A nanobody against an Escherichia coli tail fiber assembly protein

The surface that the nanobody covered on this Escherichia coli tail fiber assembly protein consists of two helical stretches and the short loop between them. It offers exposed leucines for packing, polar groups for hydrogen bonding and a pair of aspartates at one end. The structures and binding effects described here are presumably reasonable guesses from a prediction model, and none was measured.

Target sequence: SDRQRAAELEVARQQRQQRVKQAMASVDLINLKLRAGRSLKPEETAKLNAVLDYIDELNALDISKAPEISWPEAPLALAG

Starting nanobody, numbered sequentially along the chain: EVQLVESGGGLVQAGGSLRLSCVASGITIKTRILAWYRQPPGNERDWVATIVRSMLYYADSVKGRFTVSRDNAKNTLYLQMNSLEPEDTATYYCWDENNKIWGQGTLVTVSS

Structure prediction before any mutation:
């Protein structure tokens, strides 16, 4: 139904939003360093880039195919 | 090779505005961690602003007066400086955090 269709799309939008939120949280310390004007170590730069690439992939997904969505794999950097 | 070239500096009266440019070559700036620093005469370089994708960070001393932005098509980083004060007098440098590369600098002099 149209109502069930709309609910599936809203769930997918919320799932994307939650994944983006988790990814951004994984780089909170790096963001604090940037707000303070501090240099990043090479591994911190690599982590930030990987997380931002993942977020770009999430935001580029066509969620109109909900609930059949192939969510990109989270980078290993989120685990650290 | 990576190069960053700043321009747009000059002499300006207090309260005035300037727009600095930093043209990059050898990299595509879209995904880079890019920053502006400034070195007042006789002092160390101070951080001014950083841009990462759509995230913008500013030193407290310039917040509300300076705006960093970029034009990905022109591969150029900008610093719009408004409400300039004599304390803003410095050589302004573009910085690529990913490659640890400085530009050559552009001098801004703000007269009282």
């Amino acid at each position: 139904s149209d109502r069930q269709r709309a609910a599936e799309l809203e769930v997918a939008r919320q799932q994307r939003q939650q994944r983006v939120k988790q990814a951004m949280a994984s780089v909170d310390l790096i963001n604090l360093k940037l707000r303070a004007g501090r240099s990043l170590k090479p591994e911190e730069t690599a982590k930030l880039n990987a997380v931002l690439d993942y977020i770009d992939e999430l935001n580029a997904l066509d969620i109109s195919k909900a609930p059949e969505i192939s969510w990109p794999e989270a980078p290993l950097a989120l685990a650290g | 090779e990576v190069q960053l070239v700043e321009s747009g500096g000059g002499l300006v009266q207090a309260g005035g505005s300037l727009r600095l440019s930093c043209v990059a070559s050898g990299i595509t700036i879209k995904t880079r961690i890019l920053a502006w620093y400034r070195q007042p005469p006789g002092n160390e370089r101070d951080w001014v602003a950083t841009i990462v994708r759509s995230m913008l960070y500013y030193a407290d001393s310039v917040k509300g007066r300076f705006t960093v932005s970029r034009d990905n098509a022109k591969n150029t980083l900008y610093l719009q400086m408004n409400s300039l004060e004599p304390e803003d007098t410095a050589t302004y440098y573009c910085w690529d955090e990913n490659n640890k590369i400085w530009g050559q600098g552009t001098l801004v002099t703000v007269s009282s």

At the start, the binder's CDR2 reached both helices. Its Arg53 formed salt bridges with target Asp53 and Asp56 and, like Met55, lay against target Leu52. Its Tyr57 hydrogen-bonded to target Asn31 and rested on Leu34 and Arg35. Framework Trp47 covered target Arg35, Ala36 and Gly37, while Ile33 in CDR1 met target Leu48. In CDR3, Glu97 and Lys100 bonded to the backbone of target Leu40, and Asn98 leaned on target Thr45. Every substitution below was made in the binder.

The first step put lysine in place of Arg53, aspartate in place of Met55 and phenylalanine in place of Tyr57. The modelled interaction got much weaker, with no reliable pose. Lysine kept the charge but lacked arginine's broad hydrogen-bonding head, aspartate brought charge beside target Leu52, and phenylalanine had no hydroxyl for target Asn31. Any of these could have mattered.

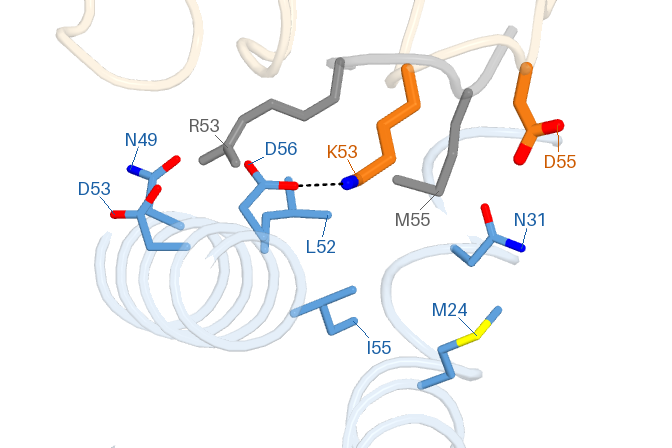
Lysine at binder position 53 and aspartate at 55 near target Leu52, Asp53 and Asp56, with old side chains gray, new ones orange and target residues blue. Dashes in these pictures mark polar contacts in a single prediction; the text goes by what most predictions agree on, which may be fewer bonds.

Step two returned to the starting design with valine in place of Thr31, methionine in place of Ile33 and isoleucine in place of Tyr57. This came out far behind in the prediction and could not be placed with confidence. Thr31 had only grazed target Asn49, so likelier causes were the loss of the tyrosine's ring and hydroxyl or a changed fit against target Leu48.

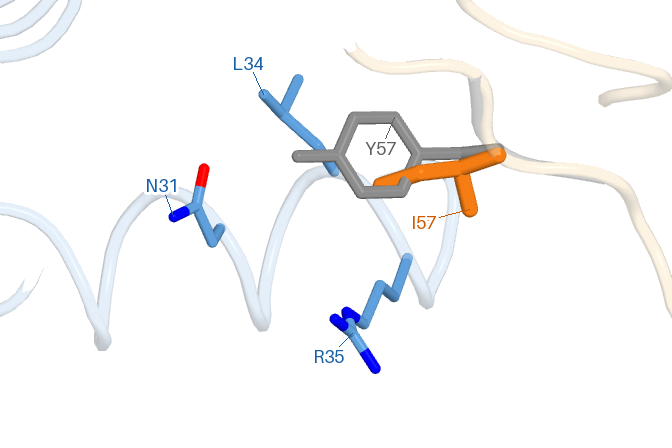
Isoleucine at binder position 57, laid onto the earlier pose, with target Asn31, Leu34 and Arg35.

Step three tried histidine in place of Ile33, leucine in place of Arg53 and tyrosine in place of Glu97, which was expected to hurt badly. No convincing pose emerged. Leucine could not pair with the target's aspartates, and rings replaced the side chains that had met target Leu48 and the Leu40 backbone.

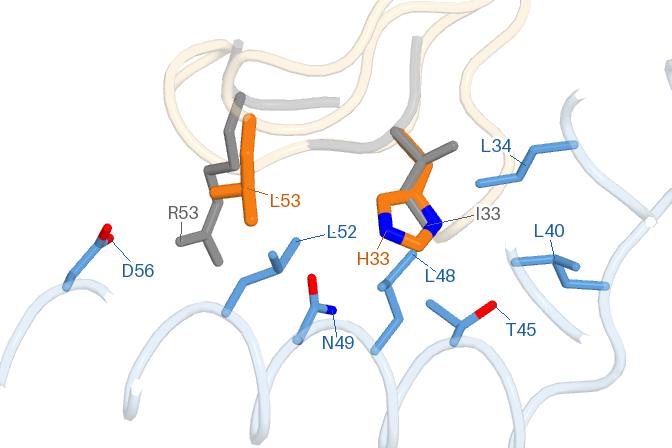
Leucine at binder position 53 and histidine at 33, laid onto the earlier pose, with target Leu40, Leu48, Leu52 and Asp56.

In step four came isoleucine in place of Val52, leucine in place of Met55 and aspartate in place of Glu97. These were predicted to strengthen binding, and all were carried forward as the best design so far. Valine had scarcely reached the target, whereas isoleucine, a carbon larger, nestled against its Leu48 and Leu52. Binder Leu55 kept the contact with target Leu52. Asp97 retained the bond to the target's Leu40 backbone and also sat against Ser39 and hydrogen-bonded to it. Binder Ile33 shifted from target Leu48 to Leu40 and Thr45. A snugger fit is a plausible explanation, though no one substitution can take the credit.

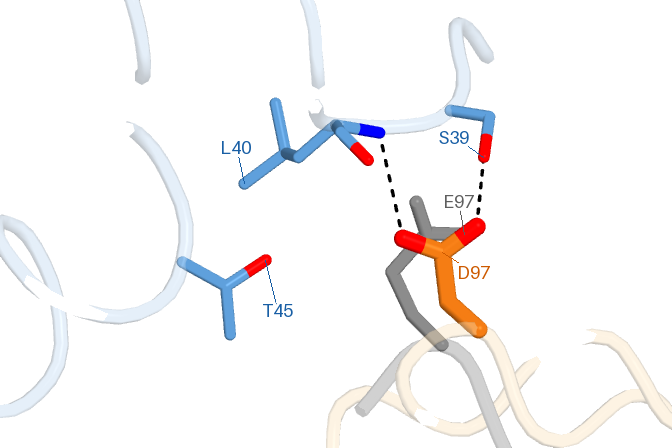
Aspartate replacing binder Glu97, with target Ser39, Leu40 and Thr45.

On this new background, step five introduced phenylalanine in place of Ile33, serine in place of Asp97 and glutamine in place of Asn98. The variant was less likely to bind, by the model. Phenylalanine extended its packing from target Leu40 and Thr45 to Leu48 and Asn49, and binder Ile52 traded target Leu52 for Leu34. However, Ser97 made no lasting contact, binder Lys100 let go of the target's Leu40 backbone, and Gln98 only brushed the surface. The extra packing apparently did not repay the lost hydrogen bonds to the loop.

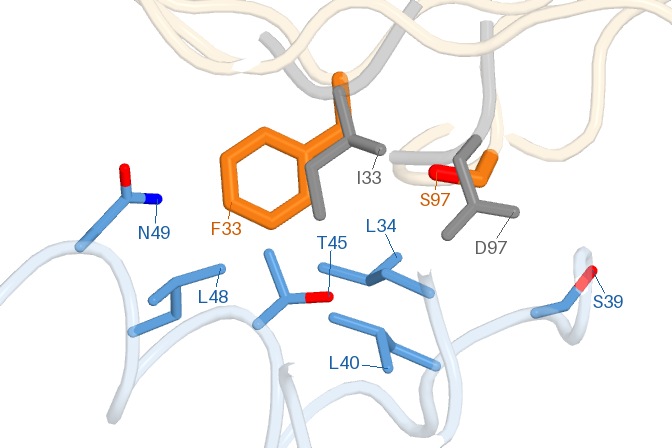
Phenylalanine at binder position 33 and serine at 97, with target Ser39, Leu40, Thr45, Leu48 and Asn49.

With serine in place of Thr31, glutamate in place of Tyr57 and leucine in place of Lys100, step six fell far behind in the prediction. The pose became uncertain. Glutamate might have suited the charge of target Arg35, but it offered no ring to cover Leu34. Leucine's side chain could not replace the lysine's hydrogen bonds, which in the best design so far reached target Ser39 and the Leu40 backbone.

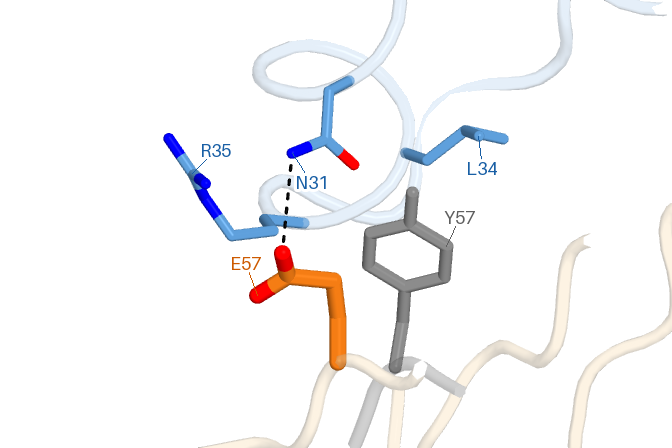
Glutamate replacing binder Tyr57, with target Asn31, Leu34 and Arg35.

Step seven placed asparagine in place of Arg32, methionine in place of Leu55 and glutamate in place of Asp97, and the modelled interaction weakened sharply. Yet Met55 still lay on target Leu52, and Glu97 bonded to target Ser39 and Leu40 as aspartate had. Binder Ile33 moved back from target Leu40 and Thr45 to Leu48, and neither residue at position 32 held a steady contact. These modest differences did not explain so large a drop.

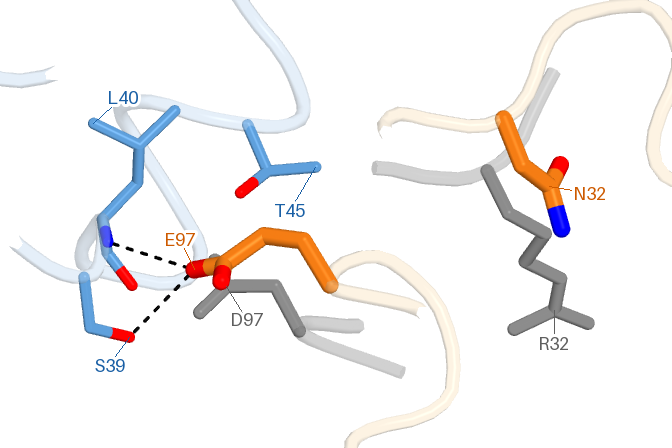
Glutamate at binder position 97 and asparagine at 32, with target Ser39, Leu40 and Thr45.

Step eight used tyrosine in place of Leu55, phenylalanine in place of Asp97 and glycine in place of Asn98. Predicted binding was far weaker, and the model settled on no dependable arrangement. A phenyl ring could not supply aspartate's hydrogen bonds to the target loop. Tyrosine may also have crowded target Leu52, and glycine may have loosened CDR3.

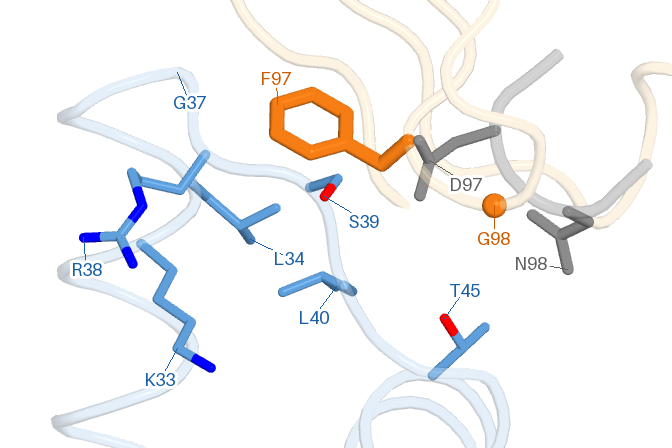
Phenylalanine at binder position 97 and glycine at 98, with target Gly37, Arg38, Ser39, Leu40 and Thr45.

For step nine, the substitutions were isoleucine in place of Thr50, tyrosine in place of Arg53 and arginine in place of Asn98. The result was much less likely to bind, by the model, and had no trustworthy pose. Thr50 and Asn98 had only skimmed target Leu34 and Thr45, respectively. The clearest loss was the charge facing the target's aspartates, although the larger newcomers could also have clashed.

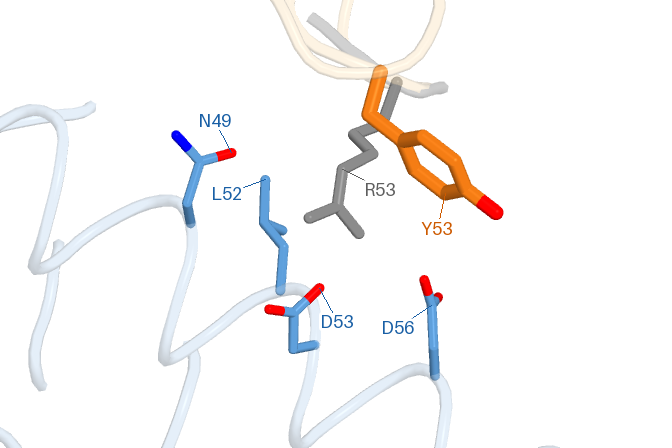
Tyrosine at binder position 53, laid onto the earlier pose, with target Asn49, Leu52, Asp53 and Asp56.

Step ten combined tyrosine in place of Arg53, aspartate in place of Tyr57 and tyrosine in place of Asp97. A large weakening was predicted, again without a clear pose. The binder had given up side chains that made polar contacts with both target helices and the loop, so the cost could not be assigned to one position.

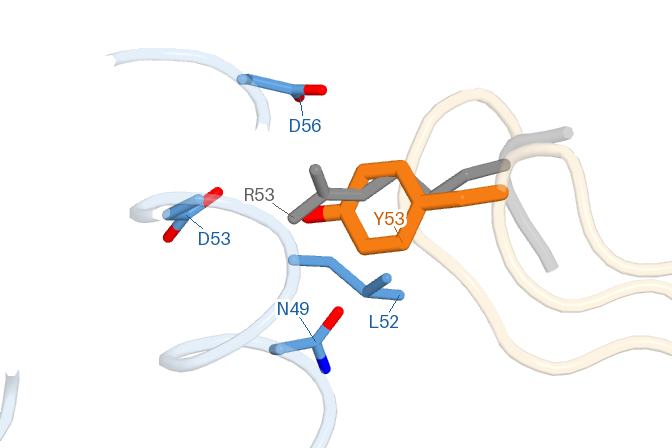
Tyrosine replacing binder Arg53, superimposed on the earlier pose, beside target Leu52, Asp53 and Asp56.

Step eleven brought asparagine in place of Arg53, lysine in place of Tyr57 and arginine in place of Lys100. These were expected to hurt severely, and the docking was unreliable. Short, neutral asparagine could form no salt bridge with target Asp53 or Asp56, and lysine put a positive charge where the ring had rested on target Arg35.

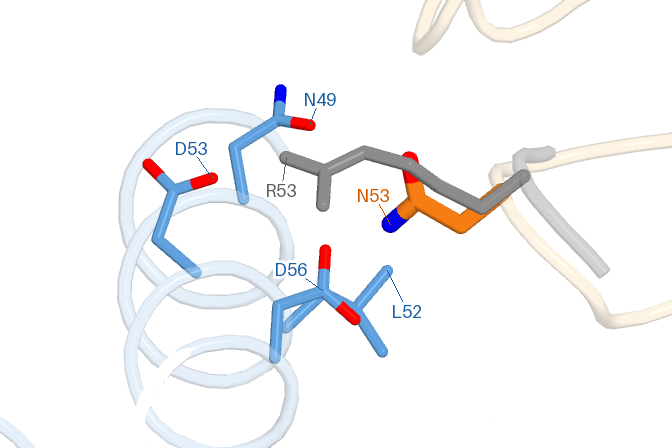
Asparagine at binder position 53, laid onto the earlier pose, with target Asn49, Leu52, Asp53 and Asp56.

In step twelve, valine in place of Ile52, leucine in place of Arg53 and methionine in place of Tyr57 made the modelled interaction far weaker. No pose was well supported. All three side chains were nonpolar, which suggests that hydrophobic surface alone could not substitute for the salt bridges and the hydrogen bond to target Asn31.

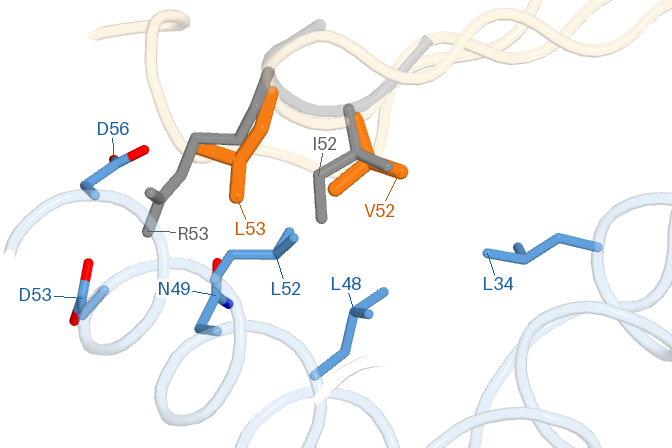
Leucine at binder position 53 and valine at 52, laid onto the earlier pose, with target Leu34, Leu48, Leu52, Asp53 and Asp56.

Step thirteen had valine in place of Ile52, valine in place of Leu55 and tyrosine in place of Trp95. It trailed by a wide margin in the prediction, with no confident placement. The shorter side chains may have left gaps over target Leu48 and Leu52. Trp95 had hardly touched target Ser39, but it might have been supporting the binder's own structure.

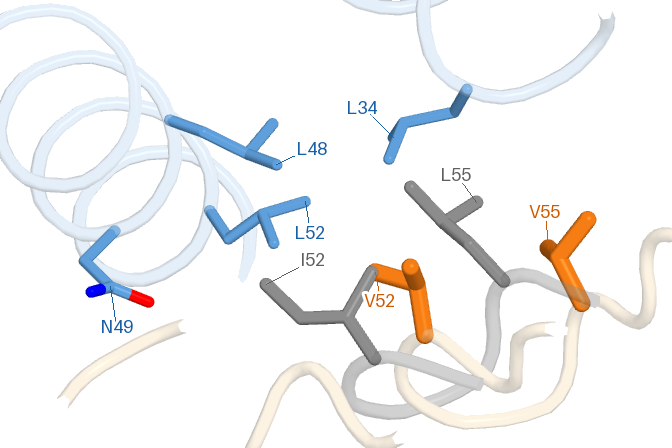
Valines at binder positions 52 and 55, with target Leu34, Leu48, Asn49 and Leu52.

Step fourteen tested arginine in place of Tyr57, threonine in place of Asp97 and arginine in place of Lys100. This was predicted to weaken binding greatly and left the pose unresolved. Arg57 could have been repelled by target Arg35, while the other substitutions altered both side chains that had bonded to target Ser39 and Leu40.

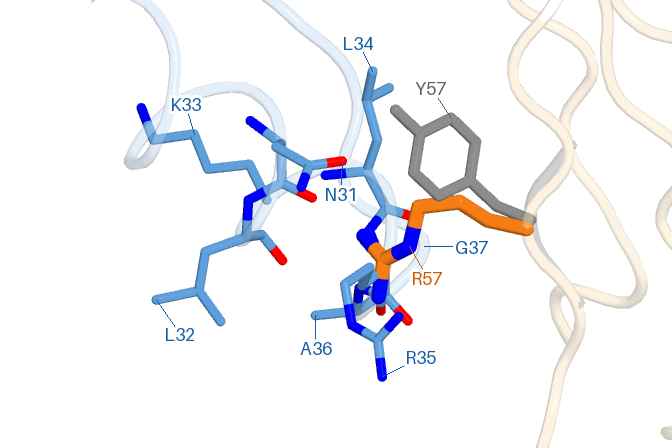
Arginine at binder position 57, laid onto the earlier pose, with target Asn31, Leu34 and Arg35.

Step fifteen, with phenylalanine in place of Arg53, threonine in place of Leu55 and phenylalanine in place of Tyr57, came out far behind in the prediction. It too lacked a credible pose. The rings offered packing surface but neither a charge for the target's aspartates nor a hydroxyl for its Asn31, and threonine offered less cover for target Leu52.

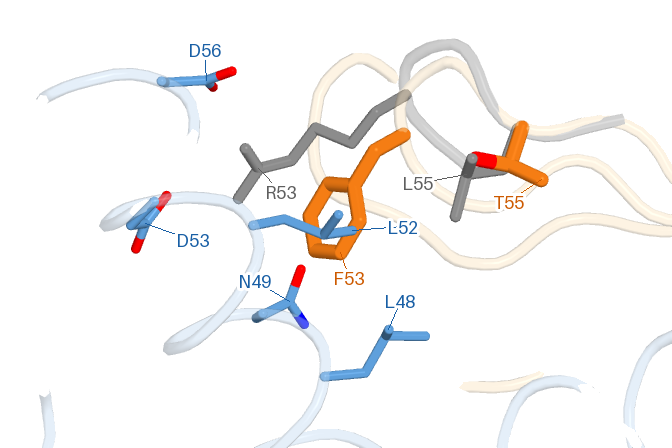
Phenylalanine at binder position 53 and threonine at 55, laid onto the earlier pose, with target Leu48, Leu52, Asp53 and Asp56.

Step sixteen put asparagine in place of Thr31, valine in place of Ile33 and alanine in place of Asn99. The modelled interaction got stronger, and these substitutions were kept. Where threonine had only grazed target Asn49, the binder's new Asn31 lay against it and made a hydrogen bond involving the backbone. Val33 touched target Leu34, Leu40 and Thr45 only lightly, and binder Ile52 lost its packing on target Leu52. Position 99 had no steady contact before or after. The new bond may have outweighed the lighter packing, but no variant isolated it.

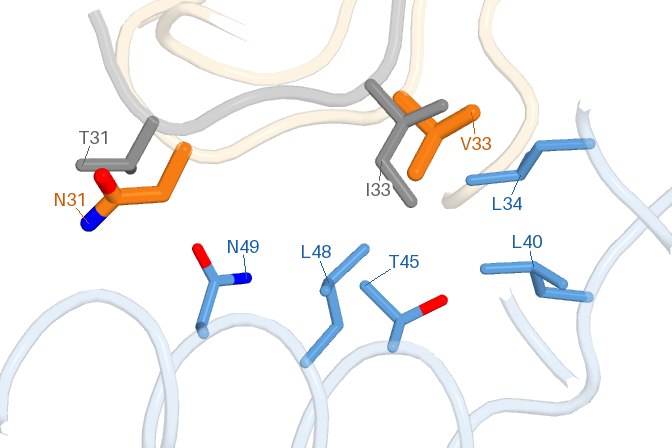
Valine at binder position 33 and asparagine at 31, with target Leu34, Leu40, Thr45, Leu48 and Asn49.

That design, combining steps four and sixteen, was the best overall. It came out far ahead of the start in the prediction, with moderate confidence in the modelled interface.

Final nanobody: EVQLVESGGGLVQAGGSLRLSCVASGITIKNRVLAWYRQPPGNERDWVATIIRSLLYYADSVKGRFTVSRDNAKNTLYLQMNSLEPEDTATYYCWDDNAKIWGQGTLVTVSS

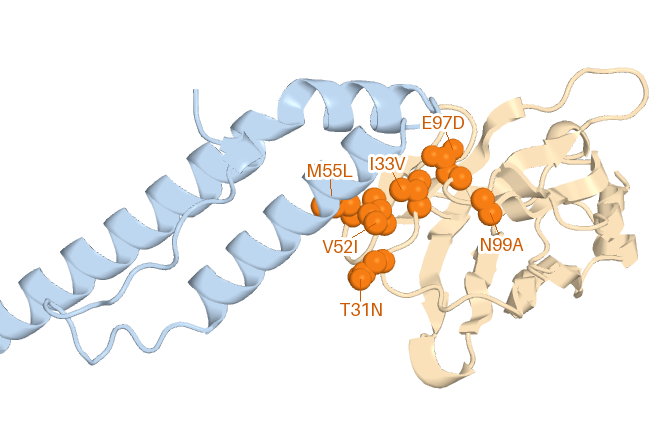
The final complex, with the target pale blue, the binder pale orange and side chains that differ from the start as orange spheres.

The predictions favor a binder that surrounds this target's leucines with well-matched polar contacts. At binder position 53 they favor arginine, which paired with target Asp53 and Asp56, lay on Leu52 and in the final design also bonded to Asn49. At 57 they favor tyrosine, with a ring for target Leu34 and Arg35 and a hydroxyl for Asn31. Binder Asp97 and Lys100 held the target's Ser39 and Leu40 loop, and binder Asn31 engaged target Asn49. Medium-sized aliphatic side chains suited the leucines, with binder Ile52 on target Leu48 and binder Leu55 on target Leu52. Binder Trp47 covered target Arg35 to Gly37 but was never varied.

The predictions argue against replacing binder Arg53 or Tyr57, even with close relatives, and against removing the carboxylate at 97, shrinking the side chain at 55 or putting a ring at 33. Because substitutions always came in threes, these preferences are inferences from combinations.